User: The target is an HTH gntR-type domain-containing protein from Paenibacillus: MQLNFNSPIPIYMQMVDEVKKALARGELAPGDKIPSHKEQAQISKVNPNTVQKAYQEMEREGLTETLRGQGTFIKNDPTMLIQIRSEMAQAAVRQFIDEMQGLGMVPDEMERMLHEGLHPKGKKGGNNRDET

The starting nanobody is: QVKLEESGGGLVQAGRSLRLSCAASEHDFYVLRMGWFRQAPGKERESVAVIRNNGGIESYADSVKGRFTISRDNAKKTLYLQMNSLKPEDTAVYYCAALLLLGRNWTSWGQGTQVTVSS

The predicted pose of the binder on its target:
């Protein structure tokens, strides 16, 4: 899923997230060249100011860098992929917690549900020596 | 901006095979996915098969699973569609398409190649 113009999430945030997903999946790599923000606006058919904001945010977060006369590149920082995966995992956890709190669930219940979800089989067999 | 040229279409008897090719003649912006689409007369264009730039297959239309195989040669910048066990309902114009980083759905399209399957 690329850009969803019907989503309440701002387009510039969606752009940054799609780049992070591509990096996490190995479809983009540190050092890869990407379009300039002007070229990207033409490709995406998105308001140029929105695209510029996305590019500024990516540079602020250390995802990209612009090299004068050469273009815009994914920053050549191999630790960035570890940070991206951690950041995306933490965001997913926060969303899970928010949704479960909306259902009135307390932390012990959340922990139990996650444990059961991660170990749906082999958990009970009359011989209860299993470890996670 | 990515220029795509399909080839390999033609008239073929049902049960036979065809192999379509799509050459990308310009380089540049990161192509994340390539795909084959088709449009039969009087019908909407539909996705046939999609492959990621890393070679992973993303999808096949249910109507072609087990009969069609999408593949990609990155060194030649060429996308292929091997179409086996062709049926008359496979008759359509087949289009190659590319999805660029942060592009609208499919940002580049070829002009299409006609495939006609006779019974």
């Amino acid at each position: 899923m690329q850009l969803n113009f019907n989503s309440p999430i701002p387009i510039y945030m969606q752009m940054v997230d799609e780049v992070k997903k591509a990096l996490a999946r190995g479809e983009l790599a540190p050092g890869d060249k990407i379009p300039s923000h002007k070229e990207q606006a033409q490709i995406s058919k998105v308001n140029p100011n929105t695209v510029q904001k996305a590019y500024q945010e990516m540079e602020r977060e250390g995802l990209t860098e612009t090299l004068r006369g050469q273009g815009t590149f994914i920053k050549n920082d191999p630790t960035m992929l570890i940070q991206i995966r951690s950041e995306m995992a933490q965001a997913a956890v926060r969303q899970f917690i928010d949704e479960m709190q909306g259902l009135g669930m307390v932390p012990d219940e959340m922990e139990r549900m996650l444990h059961e979800g991660l170990h749906p089989k082999g958990k009970k067999g009359g011989n209860n020596r299993d470890e996670t | 901006q990515v220029k795509l040229e399909e080839s390999g279409g033609g008239l073929v008897q049902a049960g036979r095979s065809l192999r379509l090719s799509c050459a990308a003649s310009e380089h540049d912006f990161y192509v994340l996915r390539m795909g084959w689409f088709r449009q039969a007369p009087g019908k909407e264009r539909e996705s046939v098969a999609v492959i990621r730039n890393n070679g992973g297959i993303e999808s096949y239309a249910d109507s072609v699973k087990g009969r069609f195989t999408i593949s990609r040669d990155n060194a030649k910048k060429t996308l292929y569609l091997q179409m086996n066990s062709l049926k008359p309902e496979d008759t359509a114009v087949y289009y190659c398409a590319a999805l660029l980083l942060l592009g609208r759905n499919w940002t580049s399209w070829g002009q299409g190649t006609q495939v006609t399957v006779s019974s």

Where does it sit?

Expert: Numbering each chain sequentially, nanobody CDR1 and CDR2 meet the target around Glu27 and Leu28. CDR3 lies against target helix residues including Met15, Glu18, Gln40 and Ile43. All structures and binding effects here are computed, not measured.

User: What happens with Tyr30Ile, Asn54Glu and Thr107Ile together?

Expert: The variant ranks worse, so the starting design remains the parent. Tyr30 in CDR1 originally rests on target Glu27 and Leu28, while Asn54 grazes Arg25 and Glu27, and Thr107 grazes Ile43. The variant cannot be placed reliably. Glutamate near target Glu27 might be repelled, but no mutation is isolated.

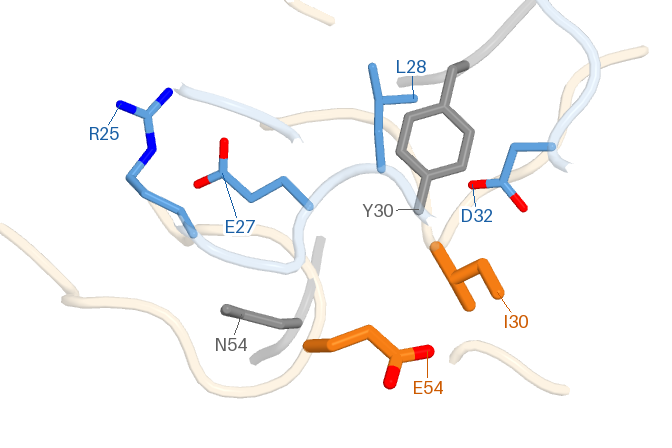
Tyr30Ile and Asn54Glu overlaid on the parent's pose near target Arg25, Glu27 and Leu28, with old side chains gray, new ones orange and target residues blue. The close-ups each come from a single predicted structure, whose polar contacts are dashed; only those that persist from model to model count as bonds in the text.

User: And Gly103Ala in CDR3?

Expert: It is predicted to improve binding and becomes the parent. Glycine only brushes target Gln2, Ile43 and Ser44, whereas alanine's backbone hydrogen-bonds to Gln2. Nanobody Asn54 also gains a bond to the target's Arg25 backbone. The methyl group may steady the loop.

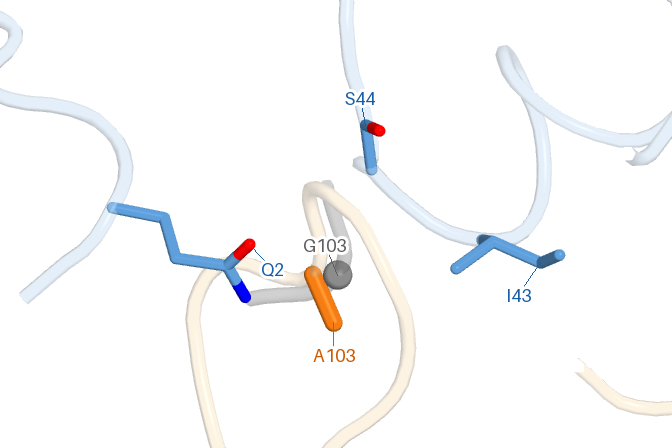
Gly103Ala beside target Gln2, Ile43 and Ser44.

User: What about Gly55Ser in CDR2?

Expert: This ranks better and is carried forward. Glycine has no stable contact, but serine bonds backbone to backbone with target Gly26. Nanobody Asn54 switches its bond from the target's Arg25 backbone to that of Glu27, and nanobody Leu32 meets target Ala22. Serine may favor a loop shape that fits this turn.

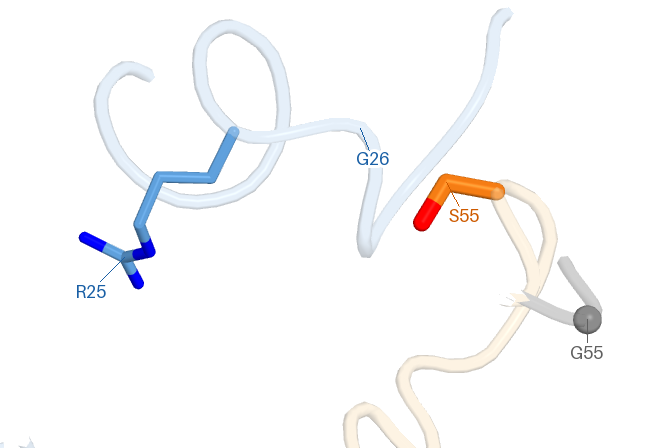
Gly55Ser near target Arg25 and Gly26, with the parent overlaid on the new pose.

User: Does Val31Ser in CDR1 matter?

Expert: Predicted affinity decreases sharply. Valine makes no lasting target contact, yet with serine no dependable pose emerges. Contacts do not explain this, though valine may support the loop's shape.

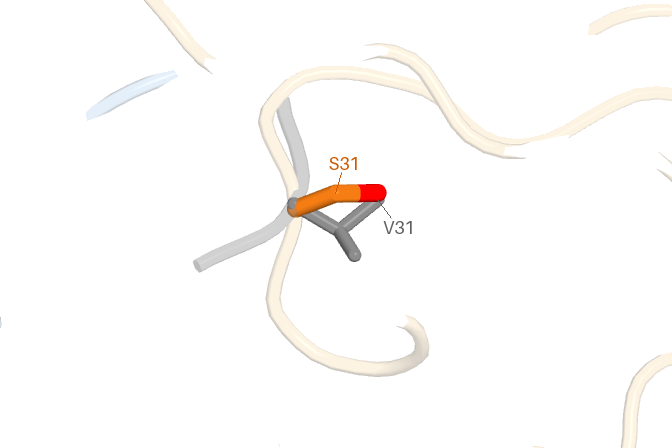
Val31Ser overlaid on the parent's pose, with no target residue close enough to draw.

User: How about Arg52Trp, Asn53Lys and Leu102Asn?

Expert: The combination is far inferior by the score. In the parent, Arg52 forms a salt bridge with target Glu27, Asn53 skims Gly26 and Glu27, and Leu102 nestles against Met1, Met15, Glu18, Val19 and Gln40. The variant's placement is uncertain. Losing both a charge pair and hydrophobic packing could be responsible.

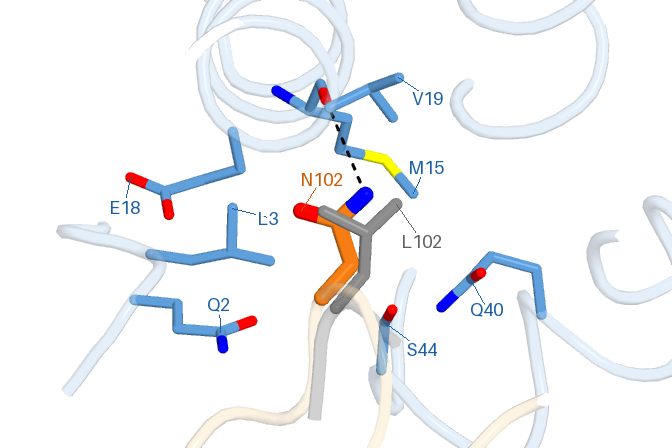
Leu102Asn among target Met15, Glu18, Val19, Gln40 and Ser44.

User: What does Tyr30Met do?

Expert: It is predicted to impair binding severely. In the current parent, tyrosine lies against target Lys33, Ile34 and Pro35 and hydrogen-bonds to Glu39. Methionine yields no trustworthy pose. Like isoleucine, it lacks the ring and hydroxyl that appear to suit this patch.

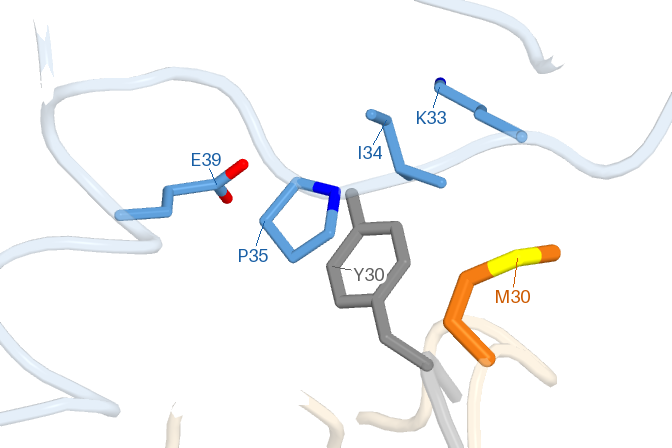
Tyr30Met overlaid on the parent's pose by target Lys33, Ile34, Pro35 and Glu39.

User: And Arg33Pro in CDR1?

Expert: It ranks far worse. Arginine packs and forms a salt bridge with target Glu27, despite the like charge of target Arg25 nearby. With proline the complex cannot be modelled convincingly, perhaps because the charge is gone or the backbone is strained.

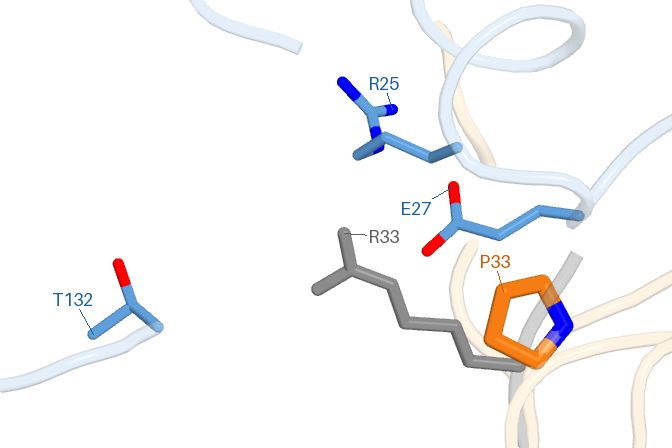
Arg33Pro overlaid on the parent's pose near target Arg25 and Glu27.

User: What comes of Asn54Ala in CDR2?

Expert: Predicted affinity increases, making this the parent. Asparagine hydrogen-bonds to target Asp32 and the Glu27 backbone. Alanine instead tucks against Glu27 and Leu28 and bonds backbone to backbone with Gly26. Nanobody Arg52 trades its salt bridge for a bond to the target's Arg25 backbone, and Ser55 gains one to Gly26. A smaller side chain seems to let the loops fit more closely.

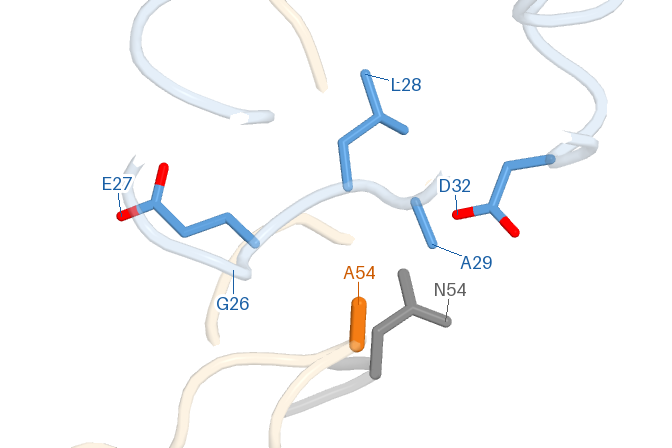
Asn54Ala against target Gly26, Glu27, Leu28 and Asp32.

User: What about Arg33Ala?

Expert: It is predicted to be very harmful. The salt bridge and packing with target Glu27 disappear, and alanine makes no lasting contact. Since alanine imposes little backbone strain, the missing arginine side chain likely explains much of the proline result too.

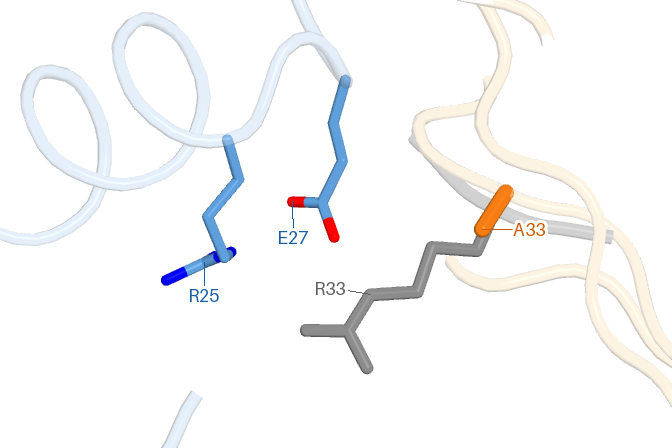
Arg33Ala near target Arg25 and Glu27.

User: And Arg104Pro in CDR3?

Expert: It is predicted to be harmless, ranking about level, and the parent stays. Both residues touch target Ser44. Proline gives up arginine's hydrogen bond to the target's Lys45 backbone, which therefore looks dispensable.

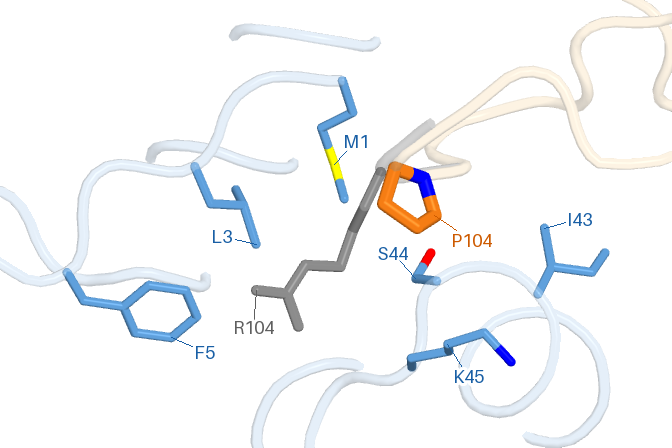
Arg104Pro beside target Ser44 and Lys45.

User: How does Ala103Tyr fare?

Expert: It ranks much worse. Alanine's backbone now pairs with that of target Met1. Tyrosine instead bonds to Gln2 and the Ile43 backbone and leans on Ile43 and Ser44. However, nanobody Leu100 loses target Ile43 and Leu102 loses Met1, suggesting that the bulky ring displaces its neighbors.

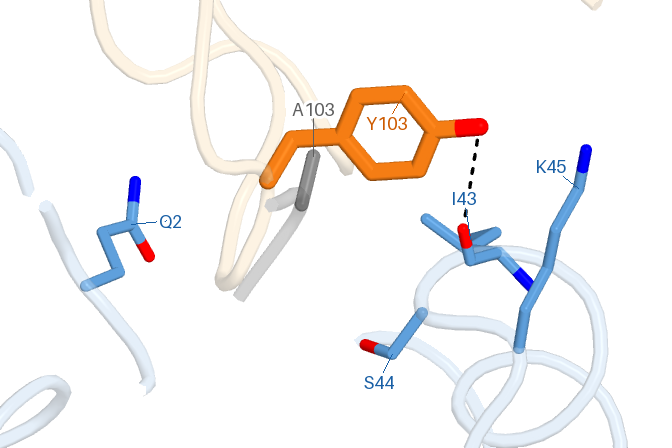
Ala103Tyr near target Gln2, Ile43 and Ser44.

User: What about Arg52Ser in CDR2?

Expert: Predicted affinity decreases steeply. Arginine lies along target Glu27 and bonds to the Arg25 backbone, while serine scarcely reaches Glu27. Nanobody Ala54 also loses its bond to target Gly26, so the long side chain probably helps anchor CDR2.

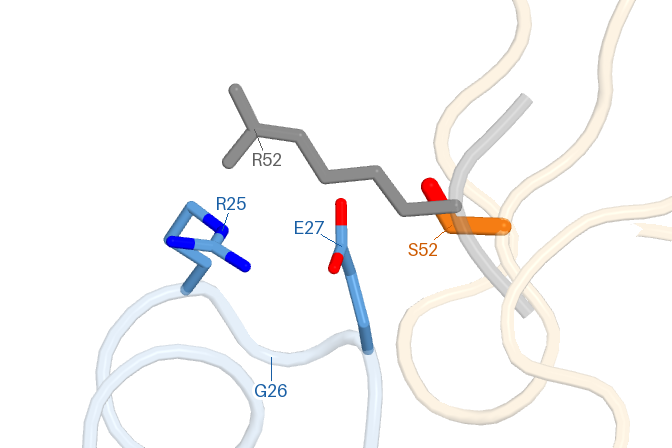
Arg52Ser by target Arg25, Gly26 and Glu27.

User: And Asp28Leu, Ile57Arg and Leu99Lys together?

Expert: The variant is greatly inferior by the score. These positions, spread over the three CDRs, have no stable target contact in the parent, and afterward only Lys99 brushes target Met1. The contacts leave the drop unexplained.

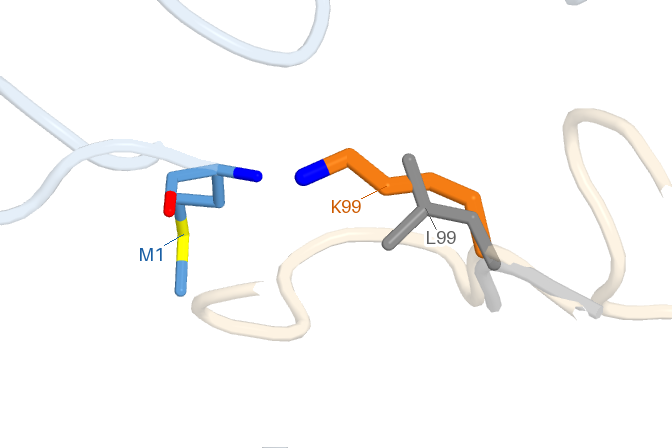
Leu99Lys near target Met1.

User: What does Ala54Pro do?

Expert: It is predicted to impair binding heavily. Alanine's bond to target Gly26 and packing on Glu27 and Leu28 give way to glancing contact. Nanobody Arg33 and Arg52 lose packing on target Glu27, and Leu32 on Ala22. Proline's rigid backbone, lacking an amide hydrogen, probably cannot pair with this turn.

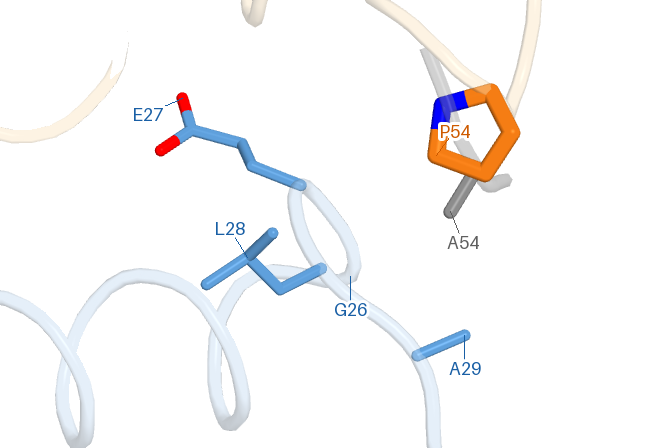
Ala54Pro beside target Gly26, Glu27 and Leu28.

User: How about Leu32His in CDR1?

Expert: It ranks far worse. Leucine covers target Ala22, Glu27 and Leu28, whereas histidine keeps only Glu27, adding a hydrogen bond there. Nanobody Ala54 loses its bond to target Gly26, and Leu102 loses Met15. A polar ring seems ill suited to this largely nonpolar spot.

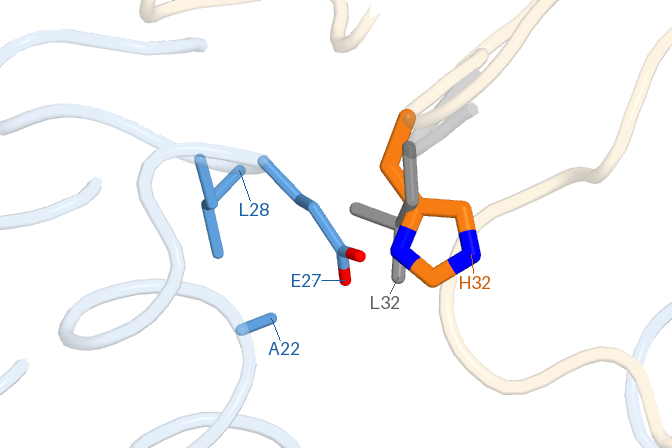
Leu32His among target Ala22, Glu27 and Leu28.

User: And Leu32Val, Leu100Gln and Arg104Pro together?

Expert: This variant is superior by the score and becomes the parent. Val32 retains only target Glu27, Gln100 keeps leucine's contact with Ile43, and Pro104 stays on Ser44 while exchanging the Lys45 bond for a backbone bond to Gln2. The pose shifts, and nanobody Leu101 gains packing on target Leu28. Arg104Pro alone is neutral, and no single mutation can be credited.

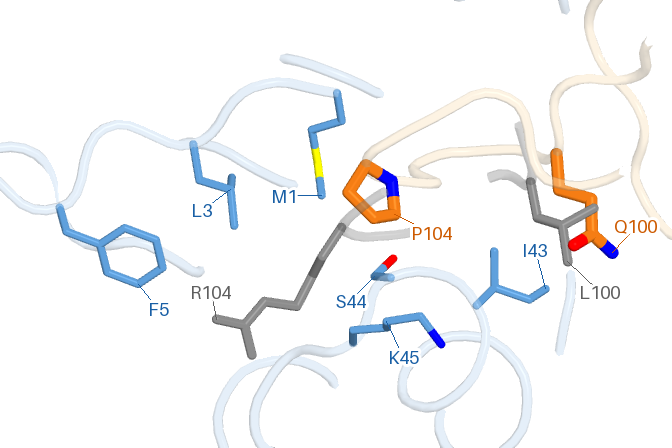
Arg104Pro and Leu100Gln near target Ile43, Ser44 and Lys45.

User: What about Arg33Ala, Asn53Gly and Pro104Arg?

Expert: Together they are predicted to be harmful. Ala33 loses target Glu27, while Gly53, like asparagine, hardly touches the target. Arg104 gives up proline's Gln2 bond but reaches Met1, Leu3 and the Ser44 and Lys45 backbones. The pose moves: nanobody Arg52 regains its salt bridge but loses its bond to target Arg25, Val32 loses Glu27, and Ala54 loses its Gly26 bond. Arg33Ala plausibly contributes, given its effect alone.

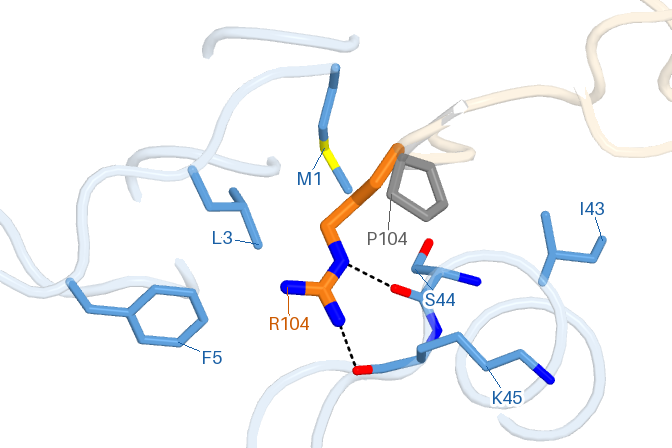
Pro104Arg near target Met1, Leu3, Ser44 and Lys45.

User: And Leu102Asn by itself?

Expert: Predicted affinity decreases. Asparagine keeps target Met1 and the backbone bond to Ser44, and bonds to the Met15 backbone, but loses leucine's packing on Met15, Glu18, Val19 and Gln40. A hydrogen bond apparently cannot replace filling this hydrophobic pocket.

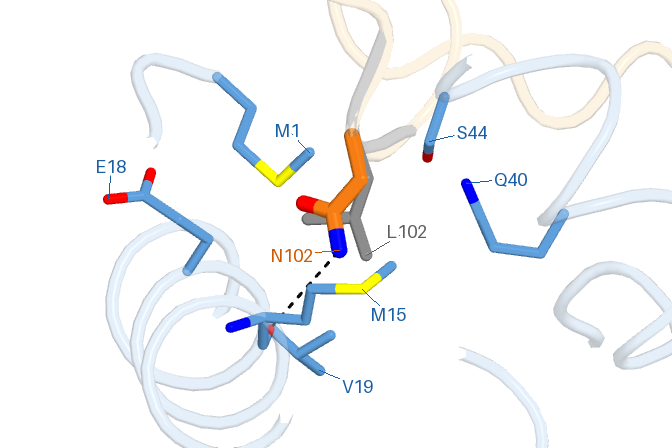
Leu102Asn among target Met1, Met15, Glu18, Val19, Gln40 and Ser44.

User: Which design comes out best?

Expert: The one carrying Leu32Val, Asn54Ala, Gly55Ser, Leu100Gln, Gly103Ala and Arg104Pro. It ranks far better than the start, with a confidently predicted interface.

Its sequence is: QVKLEESGGGLVQAGRSLRLSCAASEHDFYVVRMGWFRQAPGKERESVAVIRNASGIESYADSVKGRFTISRDNAKKTLYLQMNSLKPEDTAVYYCAALQLLAPNWTSWGQGTQVTVSS

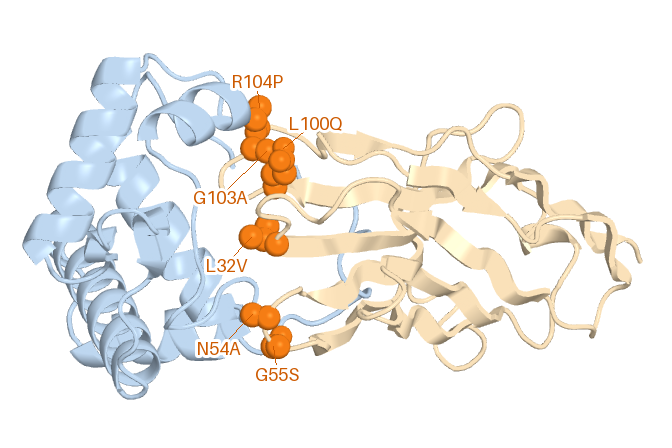
The final complex, with the target pale blue, the nanobody pale orange and changed side chains as orange spheres.

User: What does this target want from a binder?

Expert: Around the target's Arg25 to Leu28 stretch, the predictions favor nanobody arginines at 33, for the Glu27 salt bridge, and 52, for reaching the Arg25 backbone. Small Ala54 and Ser55 pair with target Gly26, and position 32 suits an aliphatic residue. Nanobody Tyr30 supplies a ring for target Lys33 to Pro35 and a hydroxyl for Glu39.

In CDR3, they favor Leu102 against target Met15 and Val19, with a small alanine at 103. Leu101, never varied, contacts target Leu28 and Ile34, while 104 accepts arginine or proline.

The predictions disfavor shortening Arg33 or Arg52, proline at 33 or 54, bulk at 103, and the polar replacements tried at 32 and 102. They also favor keeping Val31, even though it makes no lasting contact with the target.